# Side-chain changes in a minibinder against a Shewanella DP-EP family protein

The target is a DP-EP family protein from Shewanella, possibly a single domain of it, and the binder is an 84-residue miniprotein.

Target sequence: MTSQSLPQGPRVDVSISYNEATKIHEFLYFDETGQPTDGNVVVDKGETVVYRLKDSPDYRFIGAGFVTPCDGVIESVSVIEDGQQLVLQDEDSVVGKTVFQLIIQCPQSPNWLLSPDPQVINRNTL

Starting binder: EYYINLKGVPKETAAAGLVSLVKQLGFSWDAELISVEEEEDDDGTTLTLTFRRSDGTTMTRPVKIVKDDDDDKADIQVGLYPPQ

Folding the sequences together gives this model.
């Protein structure tokens, strides 16, 4: 287990499974209490966001793709726990949104998988 | 704009994975990925992505996969913008 050295913000559990009938990798998100969510979070300045794979042992995070201006809104991306956790650090004091997709290595091929809906990290305070 | 940040990806699959990822993104550049050229040197592997736009012009985007002494893994950071 890797310990966090920065202020910890929200954690989202991510469960990925493959539907053989539809040929679609299905993504489910859960909050820290285990309740289903849309995977979006609210952070304060300097907090880390952790996405953690749940019940998905053959999948691995390898990074993230960002649909935002490249001005340093998210400066740190880390993959830890042998690909089981994706850690995002918000280092700027900017109110706004960071929109991104999870990038996953899947068990069936060298093809990488994008999460089907973008995730949103909101910052409501400076 | 779209910025990709990948950590510790297997080098042997990085080129194929990146191509697959670019295709999945469904670029709104009105452009099609038509070729990937791969060149390896002491610092790593350079992929040269070539796109064809609907007006018939092409554009090229280099991507560097940096060698890491920590064995067979690489980090990849690349911006995927329309060429200026």
């Amino acid at each position: 287990m890797t310990s966090q050295s920065l202020p910890q913000g929200p954690r989202v559990d991510v469960s990925i499974s493959y539907n053989e009938a539809t040929k679609i990798h299905e993504f489910l998100y859960f909050d820290e209490t285990g309740q289903p969510t849309d995977g979006n979070v609210v952070v304060d300045k300097g907090e880390t966001v952790v996405y953690r794979l749940k019940d998905s042992p053959d999948y691995r995070f390898i990074g993230a793709g960002f649909v935002t201006p490249c001005d340093g809104v998210i400066e740190s991306v880390s993959v830890i726990e042998d690909g089981q956790q994706l850690v995002l650090q918000d280092e700027d004091s900017v109110v706004g949104k960071t929109v991104f997709q999870l990038i996953i290595q899947c068990p069936q091929s060298p093809n990488w998988l994008l999460s089907p809906d973008p995730q949103v990290i909101n910052r409501n305070t400076l | 704009e779209y910025y990709i940040n990948l950590k510790g990806v297997p080098k042997e699959t990085a080129a194929a994975g990146l191509v697959s990822l670019v295709k999945q993104l469904g670029f709104s550049w009105d452009a099609e990925l038509i070729s990937v050229e791969e060149e390896e040197d002491d610092d790593g592997t350079t992929l040269t992505l070539t796109f064809r736009r609907s007006d018939g012009t092409t554009m090229t985007r280099p991507v560097k996969i940096v060698k890491d002494d920590d064995d067979d893994k690489a980090d990849i950071q690349v911006g995927l913008y329309p060429p200026q």

The site comprises the target strand from I62 to F66, neighbouring strand residues including V77, I103, W112 and L114, and adjoining loops. The binder's first strand pairs with the target backbone, while its first helix lies against target W112 and L114.

All structures and binding outcomes here are computed, not measured. Each round modifies the parent sequence, the best design so far. Residues belong to the binder unless assigned to the target.

## Round 1: L6→E + L18→F + Q24→N + L25→Q

Strand residue L6 packs against target I62, G63, I103 and W112. In the helix, L18 grazes target W112, Q24 hydrogen-bonds to its backbone, and L25 meets target L114. Compared with the parent sequence, these changes produce much looser predicted binding. No reliable pose emerges, perhaps because polar groups replace two hydrophobic contacts.

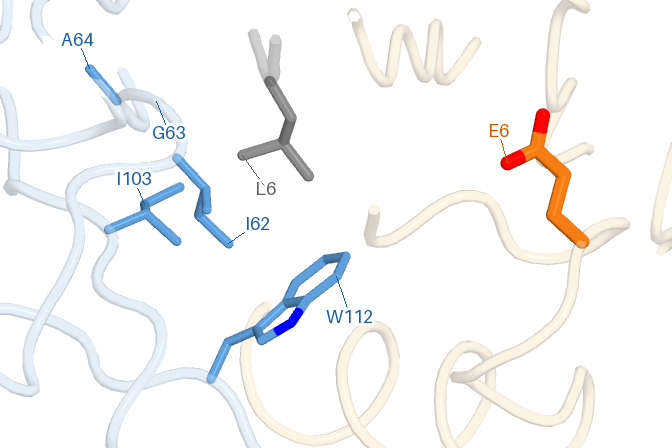
L6→E overlaid on the parent pose, with the old side chain gray, the new one orange, and target I62, I103 and W112 blue. Each close-up shows one of several predicted models, with close polar atoms joined by dashes; a bond that most other predictions lack is treated as absent in the text.

## Round 2: N5→W + L18→G + S20→Y + Y81→M

N5 pairs with the target A64 backbone and touches target V77. L18 skims target W112, S20 meets target N111, and loop residue Y81 has no steady contact. The variant shows a large predicted affinity loss. Its placement is uncertain; added bulk or a glycine-weakened helix could be responsible.

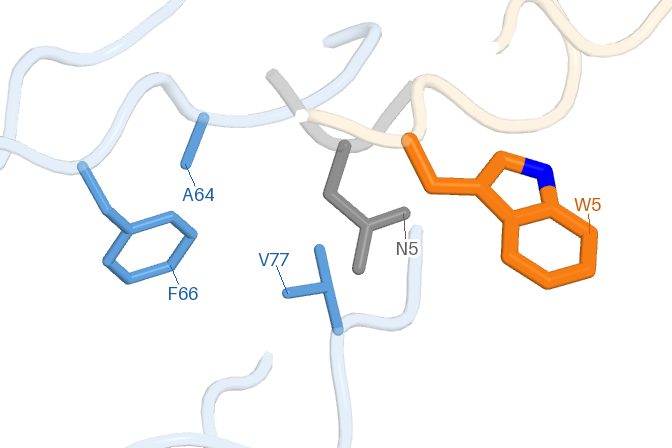
N5→W overlaid on the parent pose near target A64, F66 and V77.

## Round 3: K7→F

K7 pairs with the target I62 backbone and rests on target V77 and V79. For this variant, binding probably persists unchanged, and the parent sequence stays. Phenylalanine keeps those contacts and adds target G63 and S78, while Y3 gains target P69 and N5 loses target V77. The backbone pairing may matter more than the side chain.

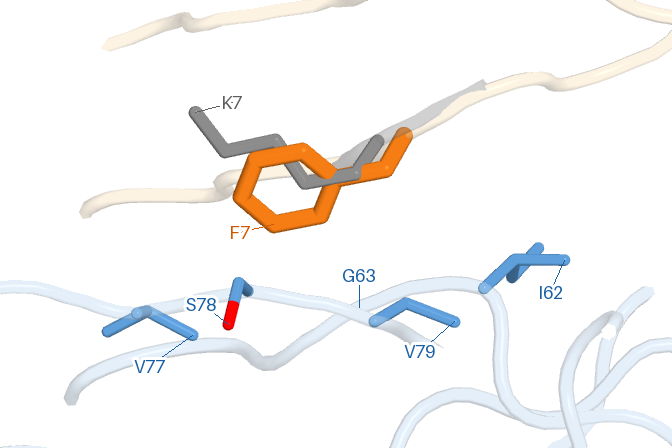
K7→F beside target I62, V77 and V79.

## Round 4: K7→Y + A14→L + G17→F + L21→R

K7 lies on the paired strand, helix residues A14 and G17 brush target W112, and L21 packs against target I103, W112 and L114. The changes may render the binder far less potent. The model settles on no pose, plausibly because arginine brings charge into a hydrophobic patch or larger residues crowd the helix.

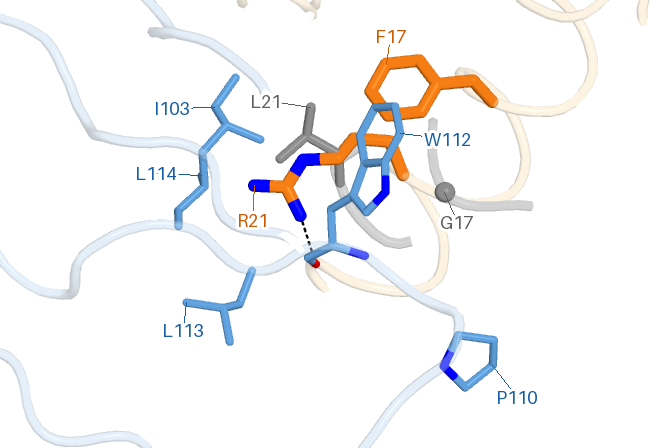
L21→R and G17→F near target I103, W112 and L114.

## Round 5: A14→G

A14 makes only marginal contact with target W112. According to the model, this change likely diminishes binding greatly. No dependable complex forms. So slight a contact cannot explain this, but glycine may destabilize the helix.

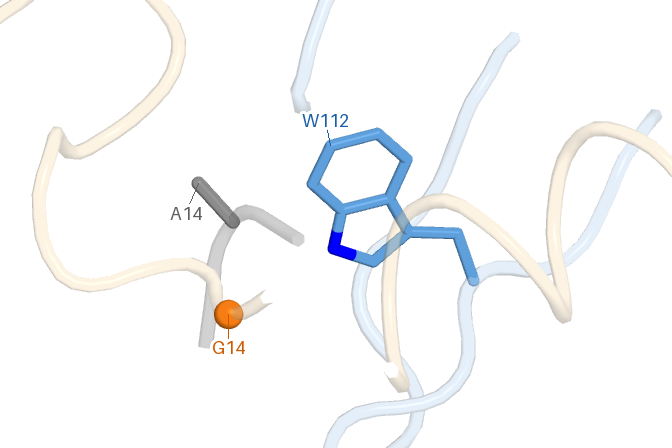
A14→G beside target W112.

## Round 6: L6→Y + V9→L + Q24→G + Y81→Q

L6 and V9 both pack on target I62 and W112, Q24 bonds to the target W112 backbone, and Y81 lacks a stable contact. Together the changes give much looser modelled binding. The pose is unresolved; the larger strand residues may not fit, and glycine cannot supply glutamine's side-chain hydrogen bond.

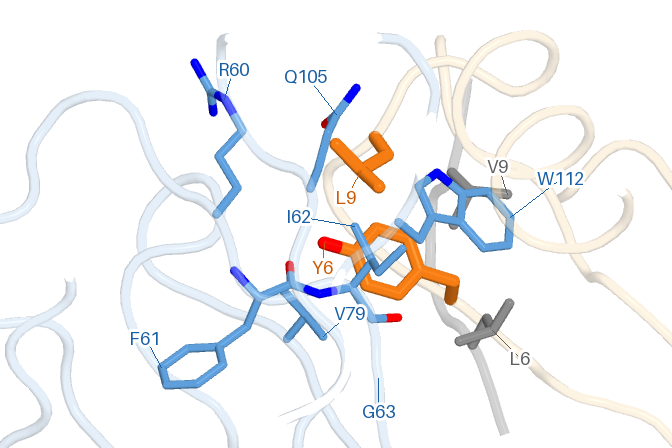
L6→Y and V9→L overlaid on the parent pose near target I62 and W112.

## Round 7: N5→Q

N5 contacts target A64 through its backbone and also touches target V77. Predicted affinity is about level, so the change is not retained. Glutamine preserves both contacts and reaches target F66, apparently to little effect.

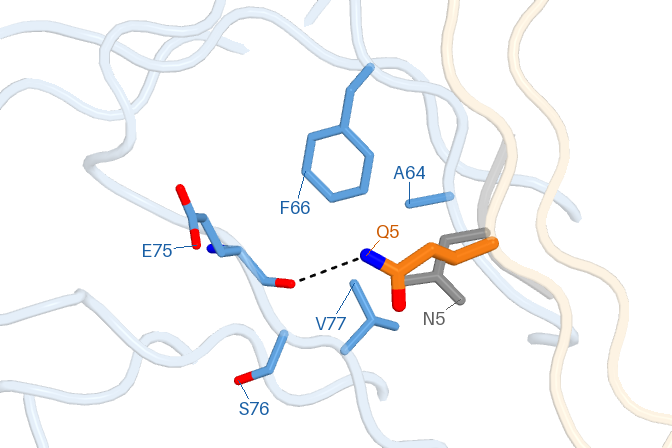
N5→Q beside target A64, F66 and V77.

## Round 8: E1→Q + Y3→V + L6→V + S20→E

E1 grazes target residues F66 to P69, and Y3 pairs with and packs on target F66. L6 sits against target I62, G63, I103 and W112, and S20 against target N111. For this variant, binding probably improves, and it becomes the parent sequence.

Q1 now bonds to the target T68 backbone. V3 keeps its pairing without the packing, and V6 retains all but target G63. E20 packs on target P110 and hydrogen-bonds to the backbone of target N111 and W112. Elsewhere, I76 gains target W112 and K7 loses target V77. Valine's preference for strands and the new hydrogen bonds may both help, but no change is isolated.

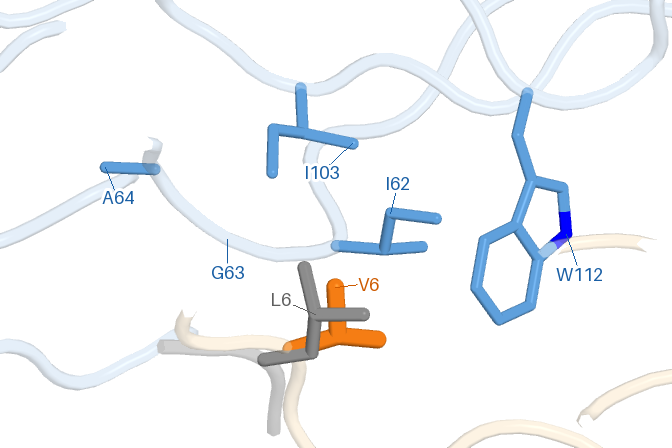
L6→V among target I62, I103 and W112.

## Round 9: Q1→Y + Y2→H + K7→M + E20→I

Q1 and K7 bond to the target backbone at T68 and I62, and E20 at N111 and W112. Y2 covers target G65, F66 and V67 and hydrogen-bonds to target Q101. These changes may leave the binder much less potent. No trustworthy pose results, possibly because isoleucine cannot reproduce glutamate's bonds and histidine offers less packing surface.

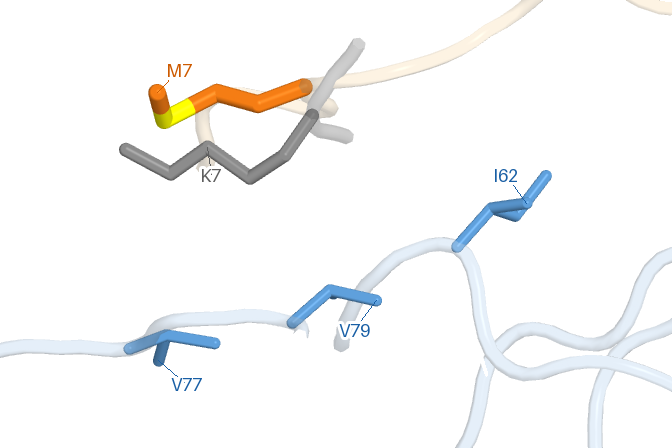
K7→M overlaid on the parent pose near target I62, V77 and V79.

## Round 10: T13→V + G17→D + E20→S + L21→E

Along the helix, T13 and G17 skim target W112, E20 bonds to its backbone, and L21 packs against it. The model suggests sharply diminished binding. It finds no convincing arrangement, and placing carboxylates by a hydrophobic surface is one likely cost.

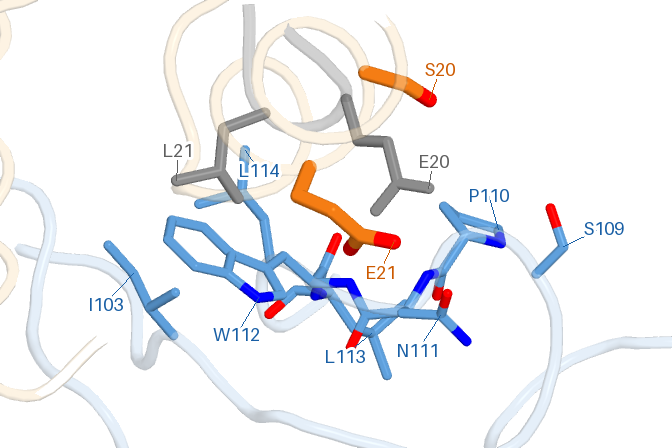
L21→E and E20→S overlaid on the parent pose near target N111, W112 and L114.

## Round 11: Y2→H + N5→G + E20→R + I76→V

Y2 and N5 lie along the paired target strand, E20 bonds to the target N111 and W112 backbone, and I76, on the fifth strand, touches target W112. Relative to the parent sequence, predicted binding is far looser. The binder has no assured position. Glycine may loosen the strand, and arginine cannot accept hydrogen bonds as glutamate does.

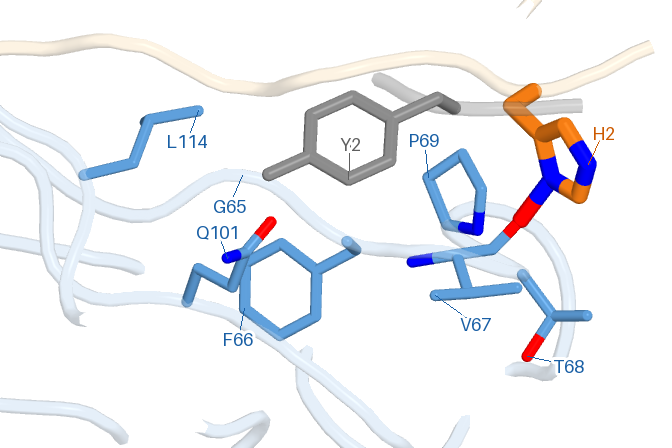
Y2→H beside target F66, V67 and Q101.

## Round 12: V3→R + V9→M + G17→F + E20→M

V3 pairs with target F66, and V9 packs on target I62 and W112. G17 lies close to target W112, whose backbone E20 engages. The result is a large predicted affinity loss. Without a credible pose, crowding at position 17 and lost bonds at position 20 remain conjectures.

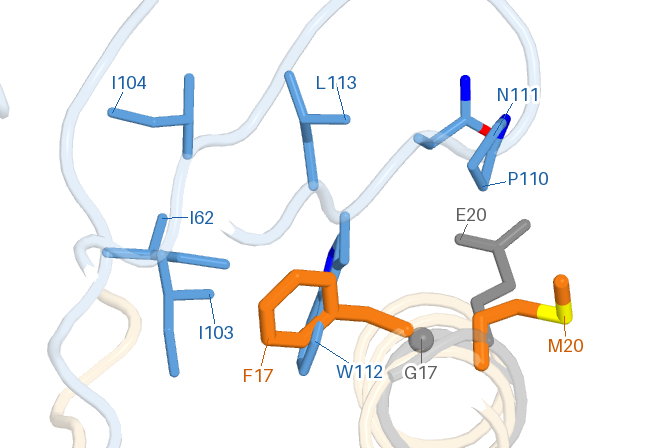
E20→M and G17→F overlaid on the parent pose near target P110, N111 and W112.

## Round 13: I4→V + V6→A + A14→D + L25→G

I4 lightly contacts target A64, G65 and I103, and V6 packs on target I62, I103 and W112. A14 grazes target W112, and L25 covers target L114. Binding probably deteriorates severely. No firm pose is found, perhaps because several hydrophobic side chains shrink at once.

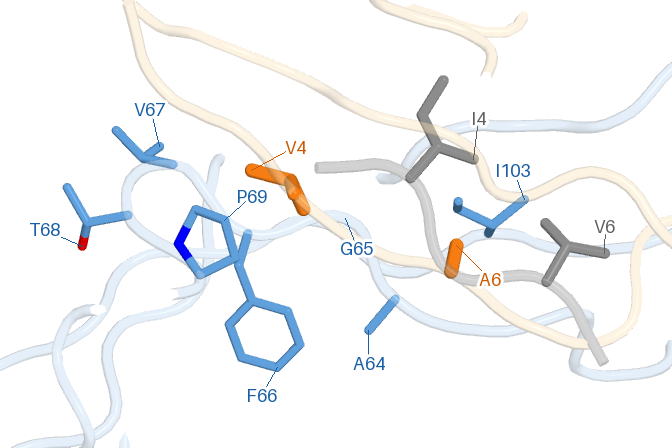
V6→A and I4→V near target A64, G65 and I103.

## Round 14: L21→V

L21 spans target I103, W112 and L114. The change may render the binder more potent, and it is carried forward. Valine keeps target W112 and L114 but not I103. L18 now packs on target W112 as I76 leaves it, E20 adds packing on target N111, and Q24 reaches target P110. A smaller hydrophobic residue may let the helix settle differently.

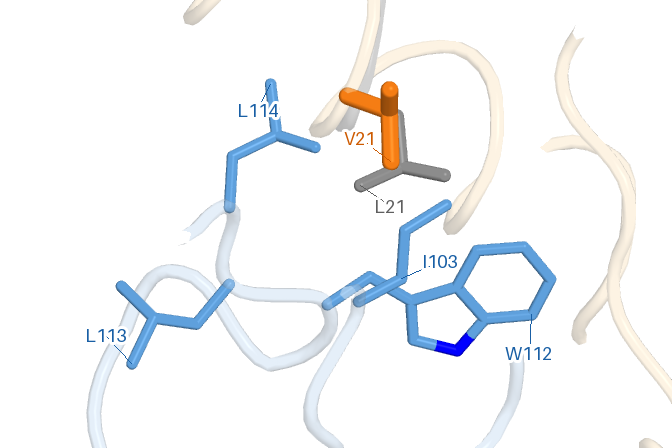
L21→V beside target I103, W112 and L114.

## Round 15: V21→N

V21 rests on target W112 and L114. From what the model says, the change likely weakens binding greatly. Asparagine touches the same residues and I76 regains target W112, but K7 loses target V79, and E20 loses target P110 and its bond to target N111. Since the size is similar, polarity is the likely problem.

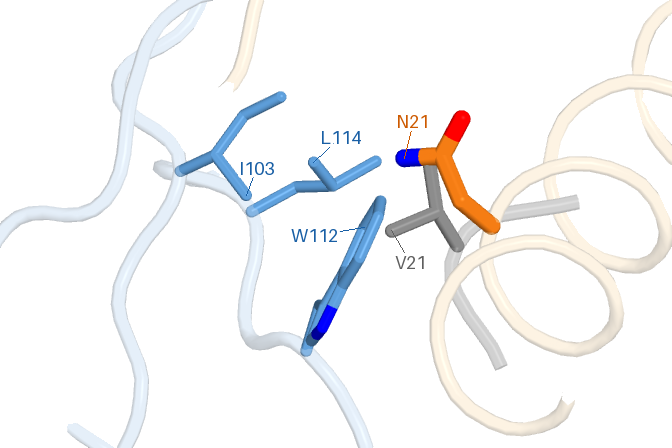
V21→N beside target W112 and L114.

## Round 16: A14→G

A14 again only brushes target W112, now in the updated parent sequence. Glycine produces far looser predicted binding. As in round 5, no reliable pose remains, consistent with alanine supporting the helix.

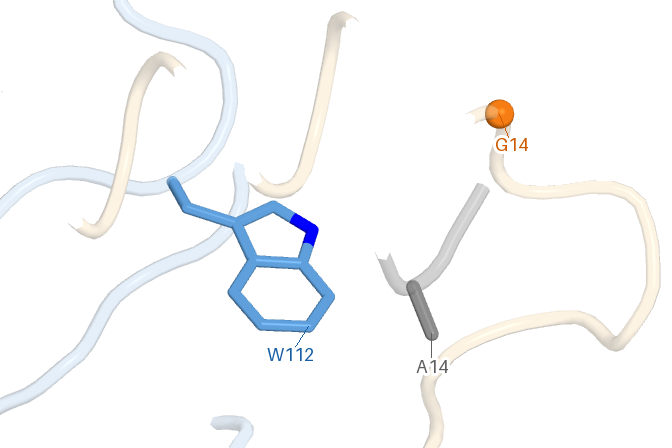
A14→G overlaid on the parent pose beside target W112.

## Round 17: V9→Q + L18→I + V21→L + S28→Q

V9, L18 and V21 all pack on target W112, with V9 also meeting target I62 and V21 target L114. Helix residue S28 has no steady contact. The variant shows a predicted affinity gain and becomes the parent sequence.

Q9 keeps valine's packing and hydrogen-bonds to target Q105, while Q28 bonds to target Q101. L21 recovers target I103, I18 only skims target W112, and K7 gains a bond to the target V77 backbone. The glutamines plausibly secure the edges of the hydrophobic patch. Leucine's return cannot be credited, since valine fared better in the isolated comparison.

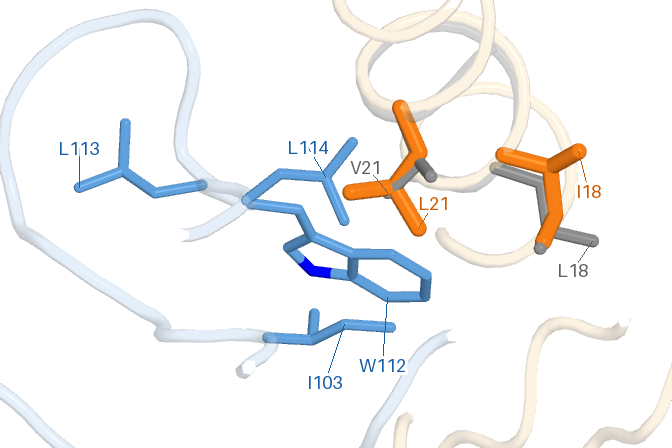
V21→L and L18→I near target I103, W112 and L114.

## Round 18: Y2→M + E20→F + Q24→W + Q28→N

Y2 and Q28 hydrogen-bond to target Q101. E20 bonds to the backbone of target N111 and W112, and Q24 to that of target W112 and L114. For this variant, binding probably deteriorates markedly. The pose is indeterminate, perhaps because all four hydrogen-bonding side chains are replaced or shortened.

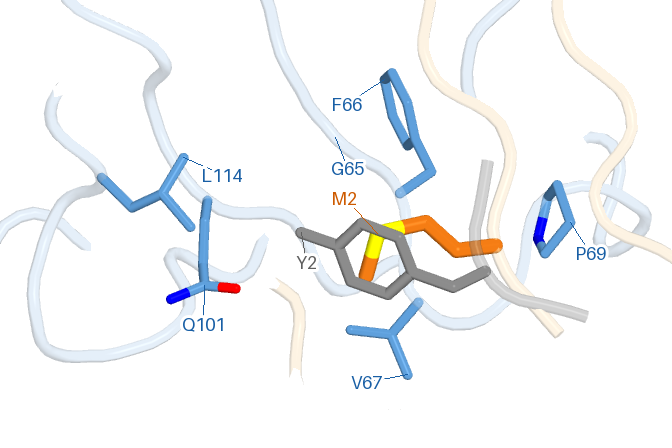
Y2→M beside target F66, V67 and Q101.

## What the target asks of a binder

The best design comes from round 17, with a confidently modelled interface and far better predicted binding than the start. It carries E1→Q + Y3→V + L6→V + V9→Q + L18→I + S20→E + S28→Q.

Final binder: QYVINVKGQPKETAAAGIVELVKQLGFQWDAELISVEEEEDDDGTTLTLTFRRSDGTTMTRPVKIVKDDDDDKADIQVGLYPPQ

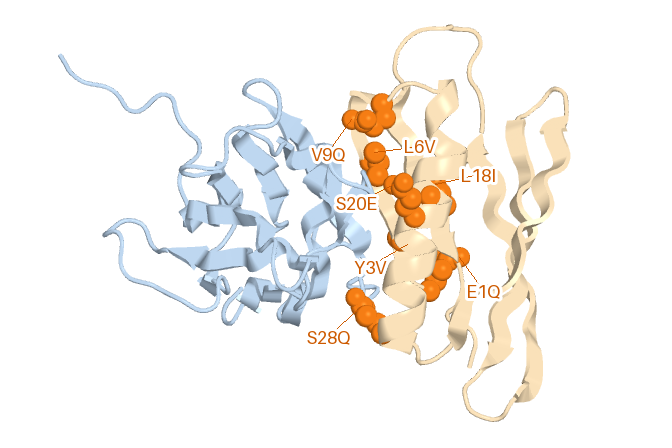
The final complex, with the target pale blue, the binder pale orange, and side chains differing from the start as orange spheres.

The predictions favor a binder strand whose positions 3, 5 and 7 pair with the backbone of target F66, A64 and I62. Side chains there have some freedom, as Q5 and F7 show. Aliphatic residues, namely V6, leucine or valine at 21, and L25, suit the patch formed by target I62, I103, W112 and L114.

Around that patch, the predictions favor hydrogen-bonding side chains: Y2 and Q28 for target Q101, Q9 for target Q105, and E20 and Q24 for the target backbone at N111, W112 and L114. These preferences rest on combined changes, as does the caution against bulk at 17 or charge at 6 and 21. The clearest things to avoid, each tested alone, are glycine at 14 and polar asparagine at 21.